Sequence variants of a minibinder against a site-specific integrase

The target is a site-specific integrase, or possibly one domain of it, and the binder is a helical protein of 93 residues.

Target sequence: MTRQKAREPERRMGIYKQLDEVPNRDRLASYAERYDGWDVWADFHASRSNEFDSTGYERTFTKTERSWKAHMRKRERHHALARPDDVETWCADLAASRTLRTVYSQYWVRLEEFYTWLQFHAEHPHRYHPVWVAAATSETAGRIWETKLGECDTRTGGEGNA

Starting binder sequence: MGKKEEKKQVKKELEETLEKVKKAKSKEEIIAYAKQMAEILKRYPSEKRELLVDRAELNIKSIENTLESLTVEDVRLNIIIGAEGAIKVIERE

Predicted starting complex, target first:
């Protein structure tokens, strides 16, 4: 069975198709106080710990956590409250010294999973996915999205989603 | 039945329906169980009821809007995340 993936990232964004459609109360910056000091990635990691079955998965998980948290600390935003431009600049920084394939497979996949988890988890107010918005609106994130589509196309019968 | 017993009953019904989501075979079946869980949450006797119902309904709407883009496993995982989050909120009360 061939996996179906939308080519356009905005077809995966659910309720809001663009950031400017998001009411102010649903914008992530409004939750800064709620998230201050909260290691949200640790909760995400715990939610996935029963699914780990390789050291490679664990390493990409930890590598992405460290890179993303350091990036967001420099931008003075909590690691769970990214704007799409935080994602784009992170991708661009990584791509300065890495191939887009490496950025996708070693970094993007885990961050995409993190924000998908935030979007659906009842404890979190997330109503849009900043990684998908970045893919729809930004240059480097968009190129990584194309790399994702290429990885899915070359995997016969394999897992292509994050 | 008192509020404590009603909360426990809601949690139990959510957990039972969640186990069915884990075994479901199609996107449509998973969405039907997600809608059942939203109806179960409407009986939750707490000021948190509206928050939990609102999130459950938003998650269903988001999945329905993107259904052609999602695999069965994507739909399953996203609904499981939402249900486990709701149960966690209930447990913390």
């Amino acid at each position: 069975m061939t996996r179906q993936k939308a080519r356009e990232p905005e077809r995966r964004m659910g309720i809001y198709k663009q950031l400017d459609e998001v009411p102010n109360r649903d914008r992530l910056a409004s939750y800064a106080e709620r998230y201050d000091g909260w290691d949200v990635w640790a909760d995400f990691h715990a939610s996935r710990s029963n699914e780990f079955d390789s050291t490679g998965y664990e390493r990409t998980f930890t590598k992405t956590e460290r890179s993303w948290k350091a990036h967001m600390r420099k931008r003075e935003r909590h690691h769970a409250l990214a704007r799409p431009d935080d994602v784009e600049t992170w991708c661009a920084d990584l791509a300065a010294s890495r191939t887009l394939r490496t950025v996708y497979s070693q970094y993007w996949v885990r961050l995409e999973e993190f924000y998908t988890w935030l979007q659906f988890h009842a404890e979190h107010p997330h109503r849009y996915h900043p990684v998908w918005v970045a893919a729809a609106t930004s240059e480097t994130a968009g190129r990584i999205w194309e790399t994702k589509l290429g990885e899915c196309d070359t995997r016969t019968g394999g897992e292509g989603n994050a | 039945m008192g509020k404590k017993e009603e909360k426990k009953q809601v949690k139990k019904e959510l957990e039972e329906t969640l186990e069915k989501v884990k075994k479901a075979k199609s996107k449509e079946e998973i969405i039907a169980y997600a809608k059942q869980m939203a109806e179960i949450l409407k009986r939750y006797p707490s000021e948190k009821r509206e928050l939990l119902v609102d999130r459950a309904e938003l998650n269903i709407k988001s999945i329905e809007n993107t259904l052609e883009s999602l695999t069965v496993e994507d739909v399953r995982l996203n609904i499981i995340i939402g249900a486990e989050g709701a149960i966690k909120v209930i447990e913390r009360e």

The site comprises two stretches of the target, Q4 to K17 and T116 to R127, each part helix and part loop, with W132 nearby. It presents hydrophobic side chains, exposed backbone and several basic residues to helices 3 and 4 of the binder. All structures and effects on binding are computational predictions, not measurements. Each trial is compared with the parent sequence, meaning the best design up to that point.

Trial 1. With N59Q, N65A and A86T included, the binder is predicted to fall far short of the parent sequence. In the parent, N59 rests against target F120 and hydrogen-bonds to its backbone, while N65 grazes target G14 and I15, and A86 grazes target A122. The variant cannot be placed reliably on the target, and no single mutation can be blamed.

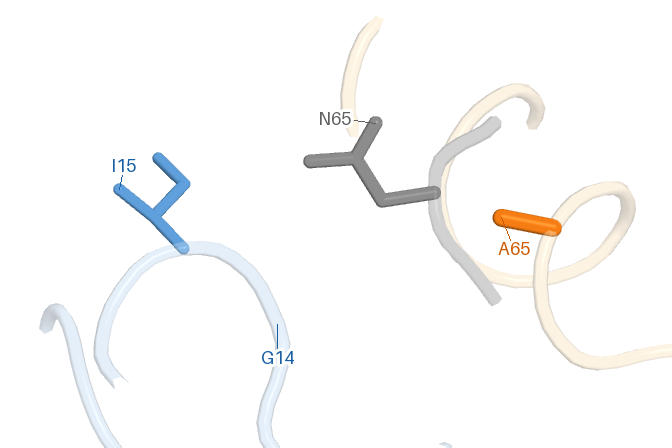
N65A near target G14 and I15, with the old side chain gray, the new one orange and target residues blue. In every panel, a dashed line is a polar contact in that particular model; only those that persist from model to model count as bonds in the text.

Trial 2. Consider N59Y, which greatly worsens modelled binding. Tyrosine replaces the small amide that bonds to the backbone of target F120, and no dependable binding mode emerges. The position probably needs a compact hydrogen-bond donor.

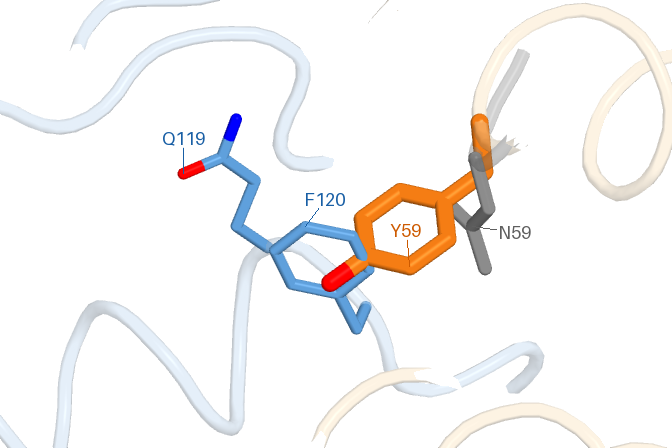
N59Y laid onto the parent's pose, beside target Q119 and F120.

Trial 3. The binder with R55K is a far stronger predicted hit and becomes the parent sequence. Lysine keeps arginine's hydrogen bonds to the backbone of target Q119, H124 and H126 and its contact with A122. It also reaches target F120, while binder S62 gains contact with target I15. The slimmer side chain may fit this loop more easily, and in this model its charge is no longer close to target R127.

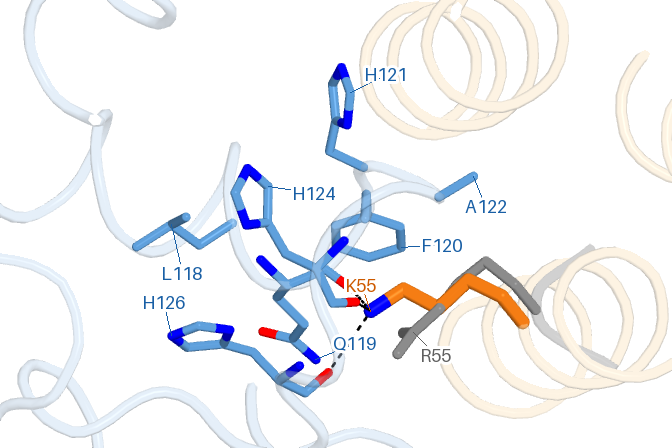
R55K among target Q119, F120, A122, H124 and H126.

Trial 4. The I81K variant shows sharply reduced computed binding. I81 lies against the rings of target W117, F120 and H121, whereas the lysine variant has no well-defined pose. The likely cost is that of putting a charge into a largely nonpolar contact.

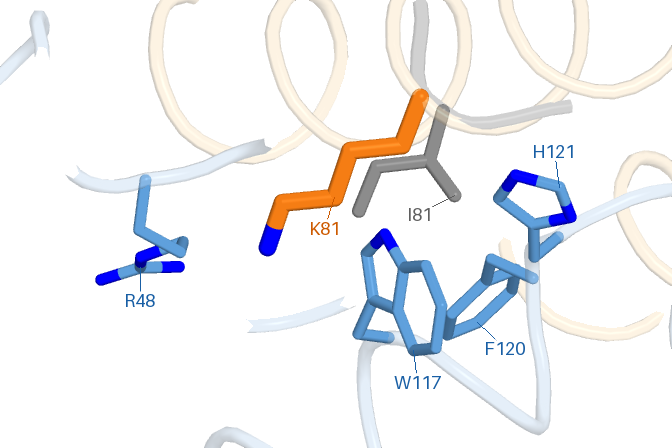
I81K facing target W117, F120 and H121.

Trial 5. Against the parent sequence, the variant with K55M, N65T and N78M loses heavily on predicted affinity. Methionine cannot donate the hydrogen bonds that K55 makes to the target loop. Also replaced are N65, which hydrogen-bonds to the backbone of target G14 in this parent, and N78, which touches target F120. The resulting complex is uncertain, and the three effects cannot be separated.

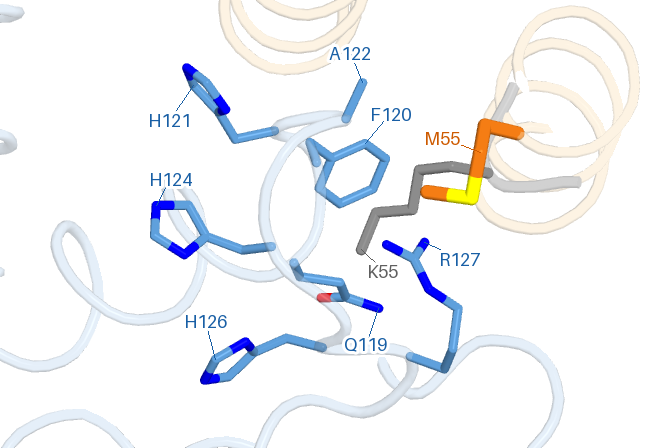
K55M beside target Q119, A122, H124 and H126.

Trial 6. Applied to the parent sequence, N59D strongly disfavors modelled binding. Aspartate still touches target F120 but loses the hydrogen bond to its backbone, and binder N65 no longer lies against target G14. Because size hardly changes, the result points to the missing amide donor, the added negative charge, or both.

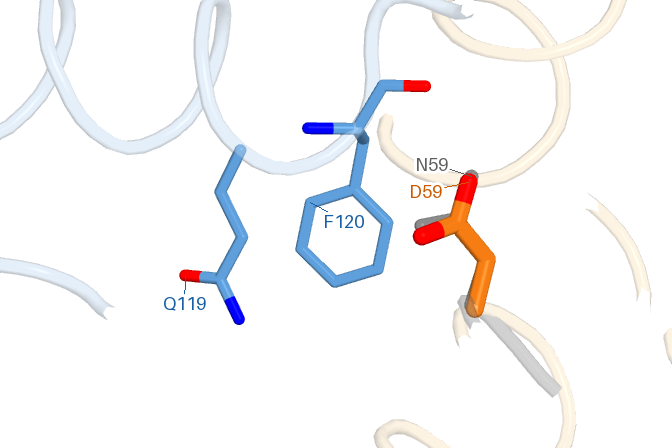
N59D beside target Q119 and F120.

Trial 7. As long as T66E is included, the binder is expected to underperform the parent sequence. Threonine contacts target R12, and glutamate contacts both R11 and R12 without forming a salt bridge to either. Binder S62 and N65 lose their packing against target I15 and G14, respectively, which may outweigh any attraction between the charges.

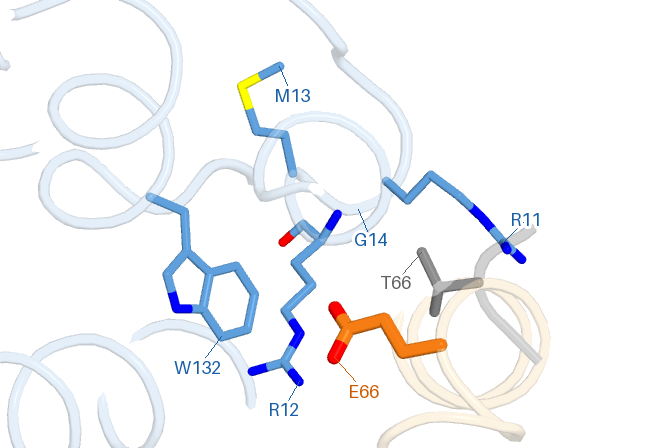
T66E near target R11, R12, M13 and G14.

Trial 8. Consider N59F, N78Y and G82R, which together greatly worsen predicted binding. In the parent, N59 and N78 both touch target F120, and G82 sits just at the edge of F120 and A122. The variant finds no convincing orientation. Losing the N59 amide could be enough, judging by trials 2 and 6, so little can be concluded about the other two mutations.

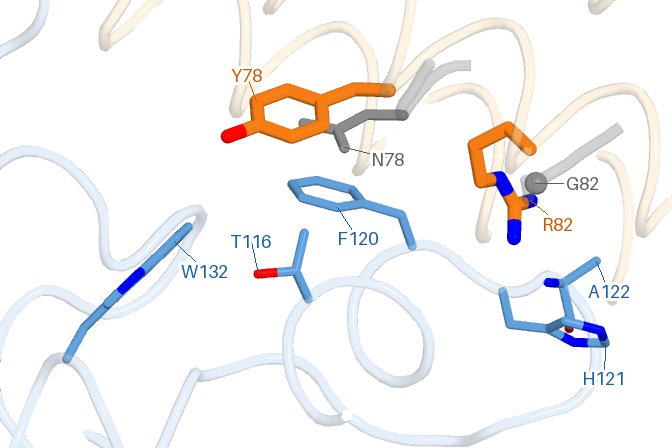
G82R and N78Y near target T116, F120 and A122.

Trial 9. The binder with N65G is a weaker predicted hit than the parent sequence. N65 lies against target G14 and bonds to its backbone, whereas glycine makes no lasting contact. Binder K61 and S62 also lose hold of target I15, perhaps because glycine both removes an anchor and loosens the helix.

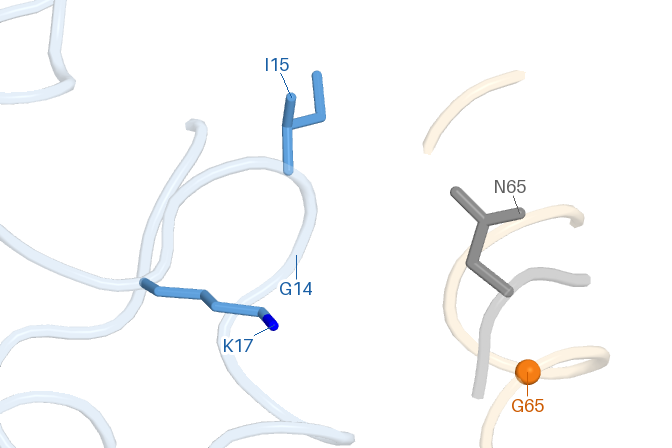
N65G near target G14, I15 and K17.

Trial 10. The L58F variant shows improved computed binding and is carried forward. Phenylalanine keeps leucine's contacts with target I15 and R127 and extends to Y16, suggesting that the ring fills this patch more completely. Binder K55 gains a hydrogen bond to the backbone of target H121 and binder S69 meets target R11, although binder S62 loses contact with target I15.

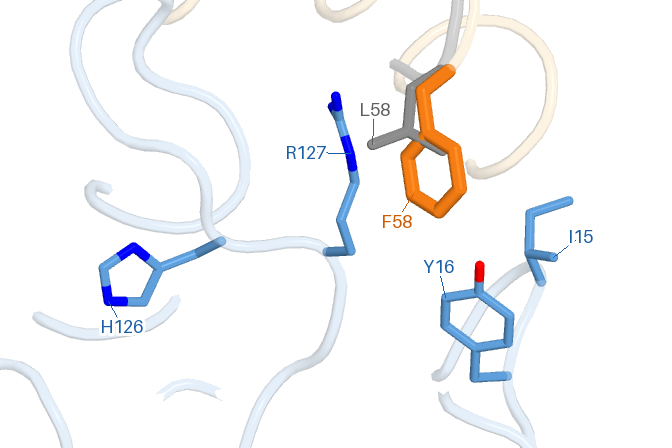
L58F among target I15, Y16, H126 and R127.

Trial 11. The variant with T71D, N78Y and G82M wins on predicted affinity, and all three mutations enter the parent sequence. Y78 keeps the contact with target F120 and adds T116. Where G82 only skimmed the surface, M82 forms a backbone-to-backbone hydrogen bond with target F120. In the binder loop, position 71 goes from no stable contact to a faint one with target K5. Elsewhere, binder L52 and K55 gain target A122, while K55 gives up target F120 and its bond to H126. Fuller coverage around F120 is a plausible cause, but no mutation is tested alone.

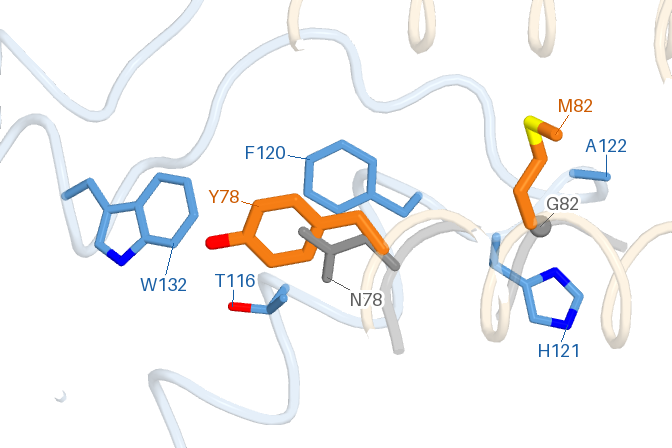
N78Y and G82M near target T116, F120 and H121.

Trial 12. Applied to the parent sequence, S62L disfavors modelled binding. Serine touches target I15, whereas leucine meets G14, Q119 and F120. Binder N59 gains a hydrogen bond to target Q119 and binder E68 a salt bridge to target R11, but binder L52 and K55 lose target A122, and binder T66 loses target M13. The branched side chain may shift how helix 3 is seated.

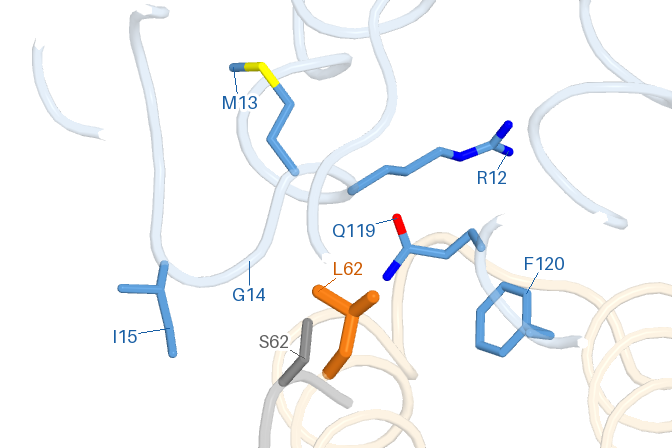
S62L among target G14, I15, Q119 and F120.

Trial 13. With K55S included, the binder is expected to track the parent sequence closely, and K55 is retained. Lysine's hydrogen bonds to the backbone of target Q119, H121 and H124 disappear, leaving serine in marginal contact with A122 and R127. The contacts do not readily explain the tie, although relief of repulsion from target R127 may offset the loss.

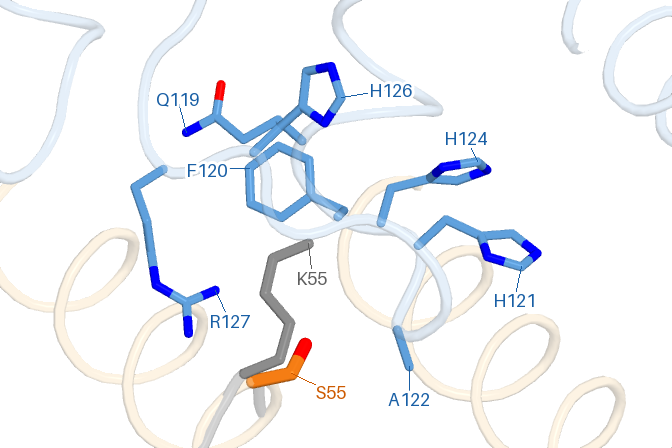
K55S beside target Q119, H121, A122, H124 and R127.

Trial 14. Consider K55Y, I81Y and G85L, which together severely weaken predicted binding. They replace the lysine bonded to the target loop, the isoleucine against target W117, F120 and H121, and a glycine just within reach of target H121 and A122. No trustworthy complex results. All three add bulk, so crowding is plausible, but its source is unresolved.

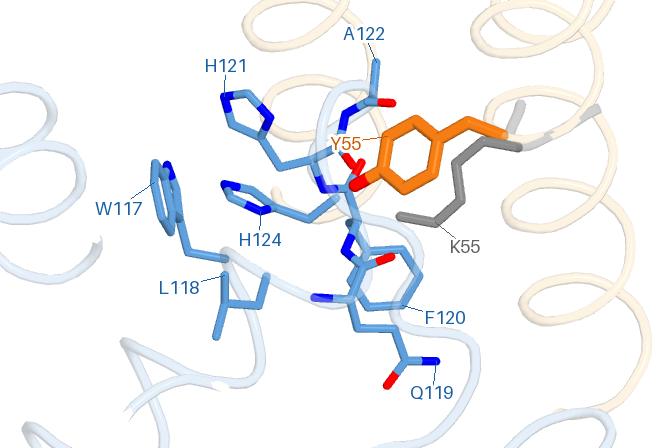
K55Y laid onto the parent's pose, near target Q119, H121, A122 and H124.

Trial 15. The binder with L52I is a comparable predicted hit to the parent sequence, which is kept. Isoleucine has only a glancing contact with target A122, where leucine sat against it. Binder K55 also loses that contact but regains its bond to the backbone of target H126, so the changes may balance.

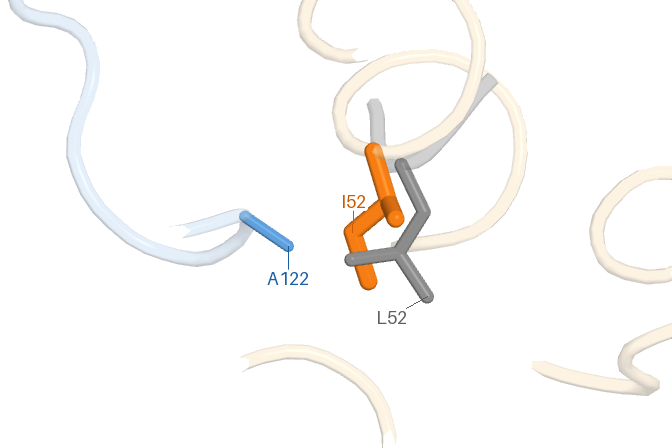
L52I beside target A122.

Trial 16. The S62Q variant shows essentially unchanged computed binding and is not adopted. Glutamine trades serine's contact with target I15 for one with G14 and a hydrogen bond to Q119. A flexible polar side chain seems easier to accommodate here than leucine, but the extra bond brings no evident gain.

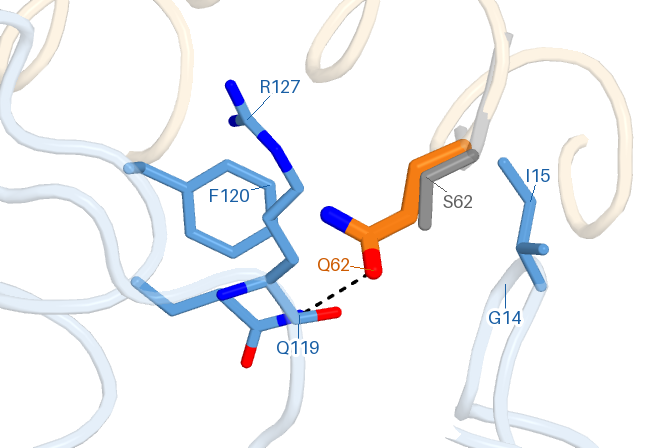
S62Q among target G14, I15 and Q119.

Trial 17. Against the parent sequence, the F58V variant loses by a wide margin on predicted affinity. Valine keeps contact with target R127 but reaches neither I15 nor Y16, and a new salt bridge from binder D54 to target R127 does not compensate. Together with trial 10, this suggests that position 58 must be large enough to span both stretches of the site.

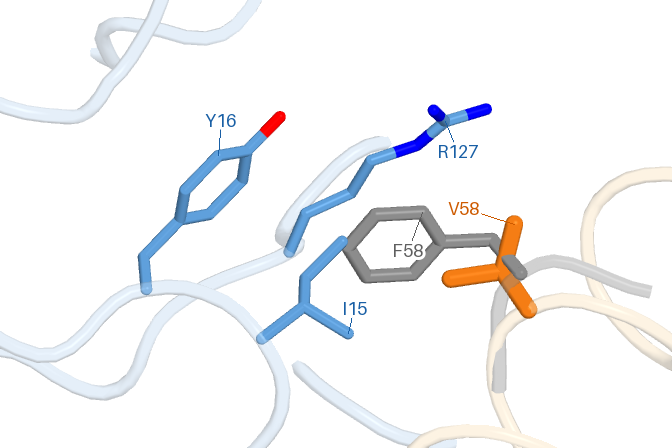
F58V facing target I15, Y16 and R127.

The best design overall is that of trial 11. It carries R55K, L58F, T71D, N78Y and G82M, ranks far above the start in predicted binding, and has a confidently modelled interface.

Final binder sequence: MGKKEEKKQVKKELEETLEKVKKAKSKEEIIAYAKQMAEILKRYPSEKRELLVDKAEFNIKSIENTLESLDVEDVRLYIIIMAEGAIKVIERE

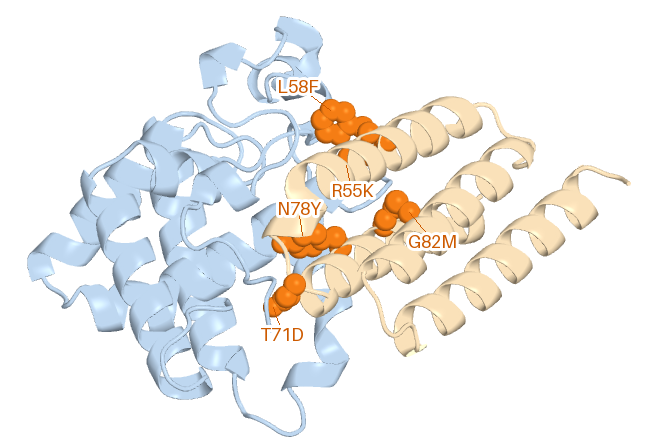
The final complex, with the target pale blue, the binder pale orange and side chains that differ from the start as orange spheres.

The predictions favor a binder that surrounds target F120 and bridges to target I15 and Y16. The clearest preferences on the binder are a large hydrophobic ring at 58, asparagine at 59 to bond with the target backbone, and a nonpolar side chain such as isoleucine at 81. Asparagine is preferred to glycine at 65, and Y78, M82 and D71 are supported as a group. At 55, lysine is much preferred to arginine, although serine matches lysine in the final background. Position 62 accepts serine or glutamine, and 52 accepts leucine or isoleucine. At the margins, binder D74 and R92 form modelled salt bridges with target K5 and E123, but neither position is varied.

The predictions disfavor aspartate or tyrosine at binder position 59, lysine at 81, valine at 58, leucine at 62, glutamate at 66, and bulk added at 55, 81 and 85 together. New contacts do not ensure better predicted binding, particularly when existing packing along helix 3 is lost in exchange.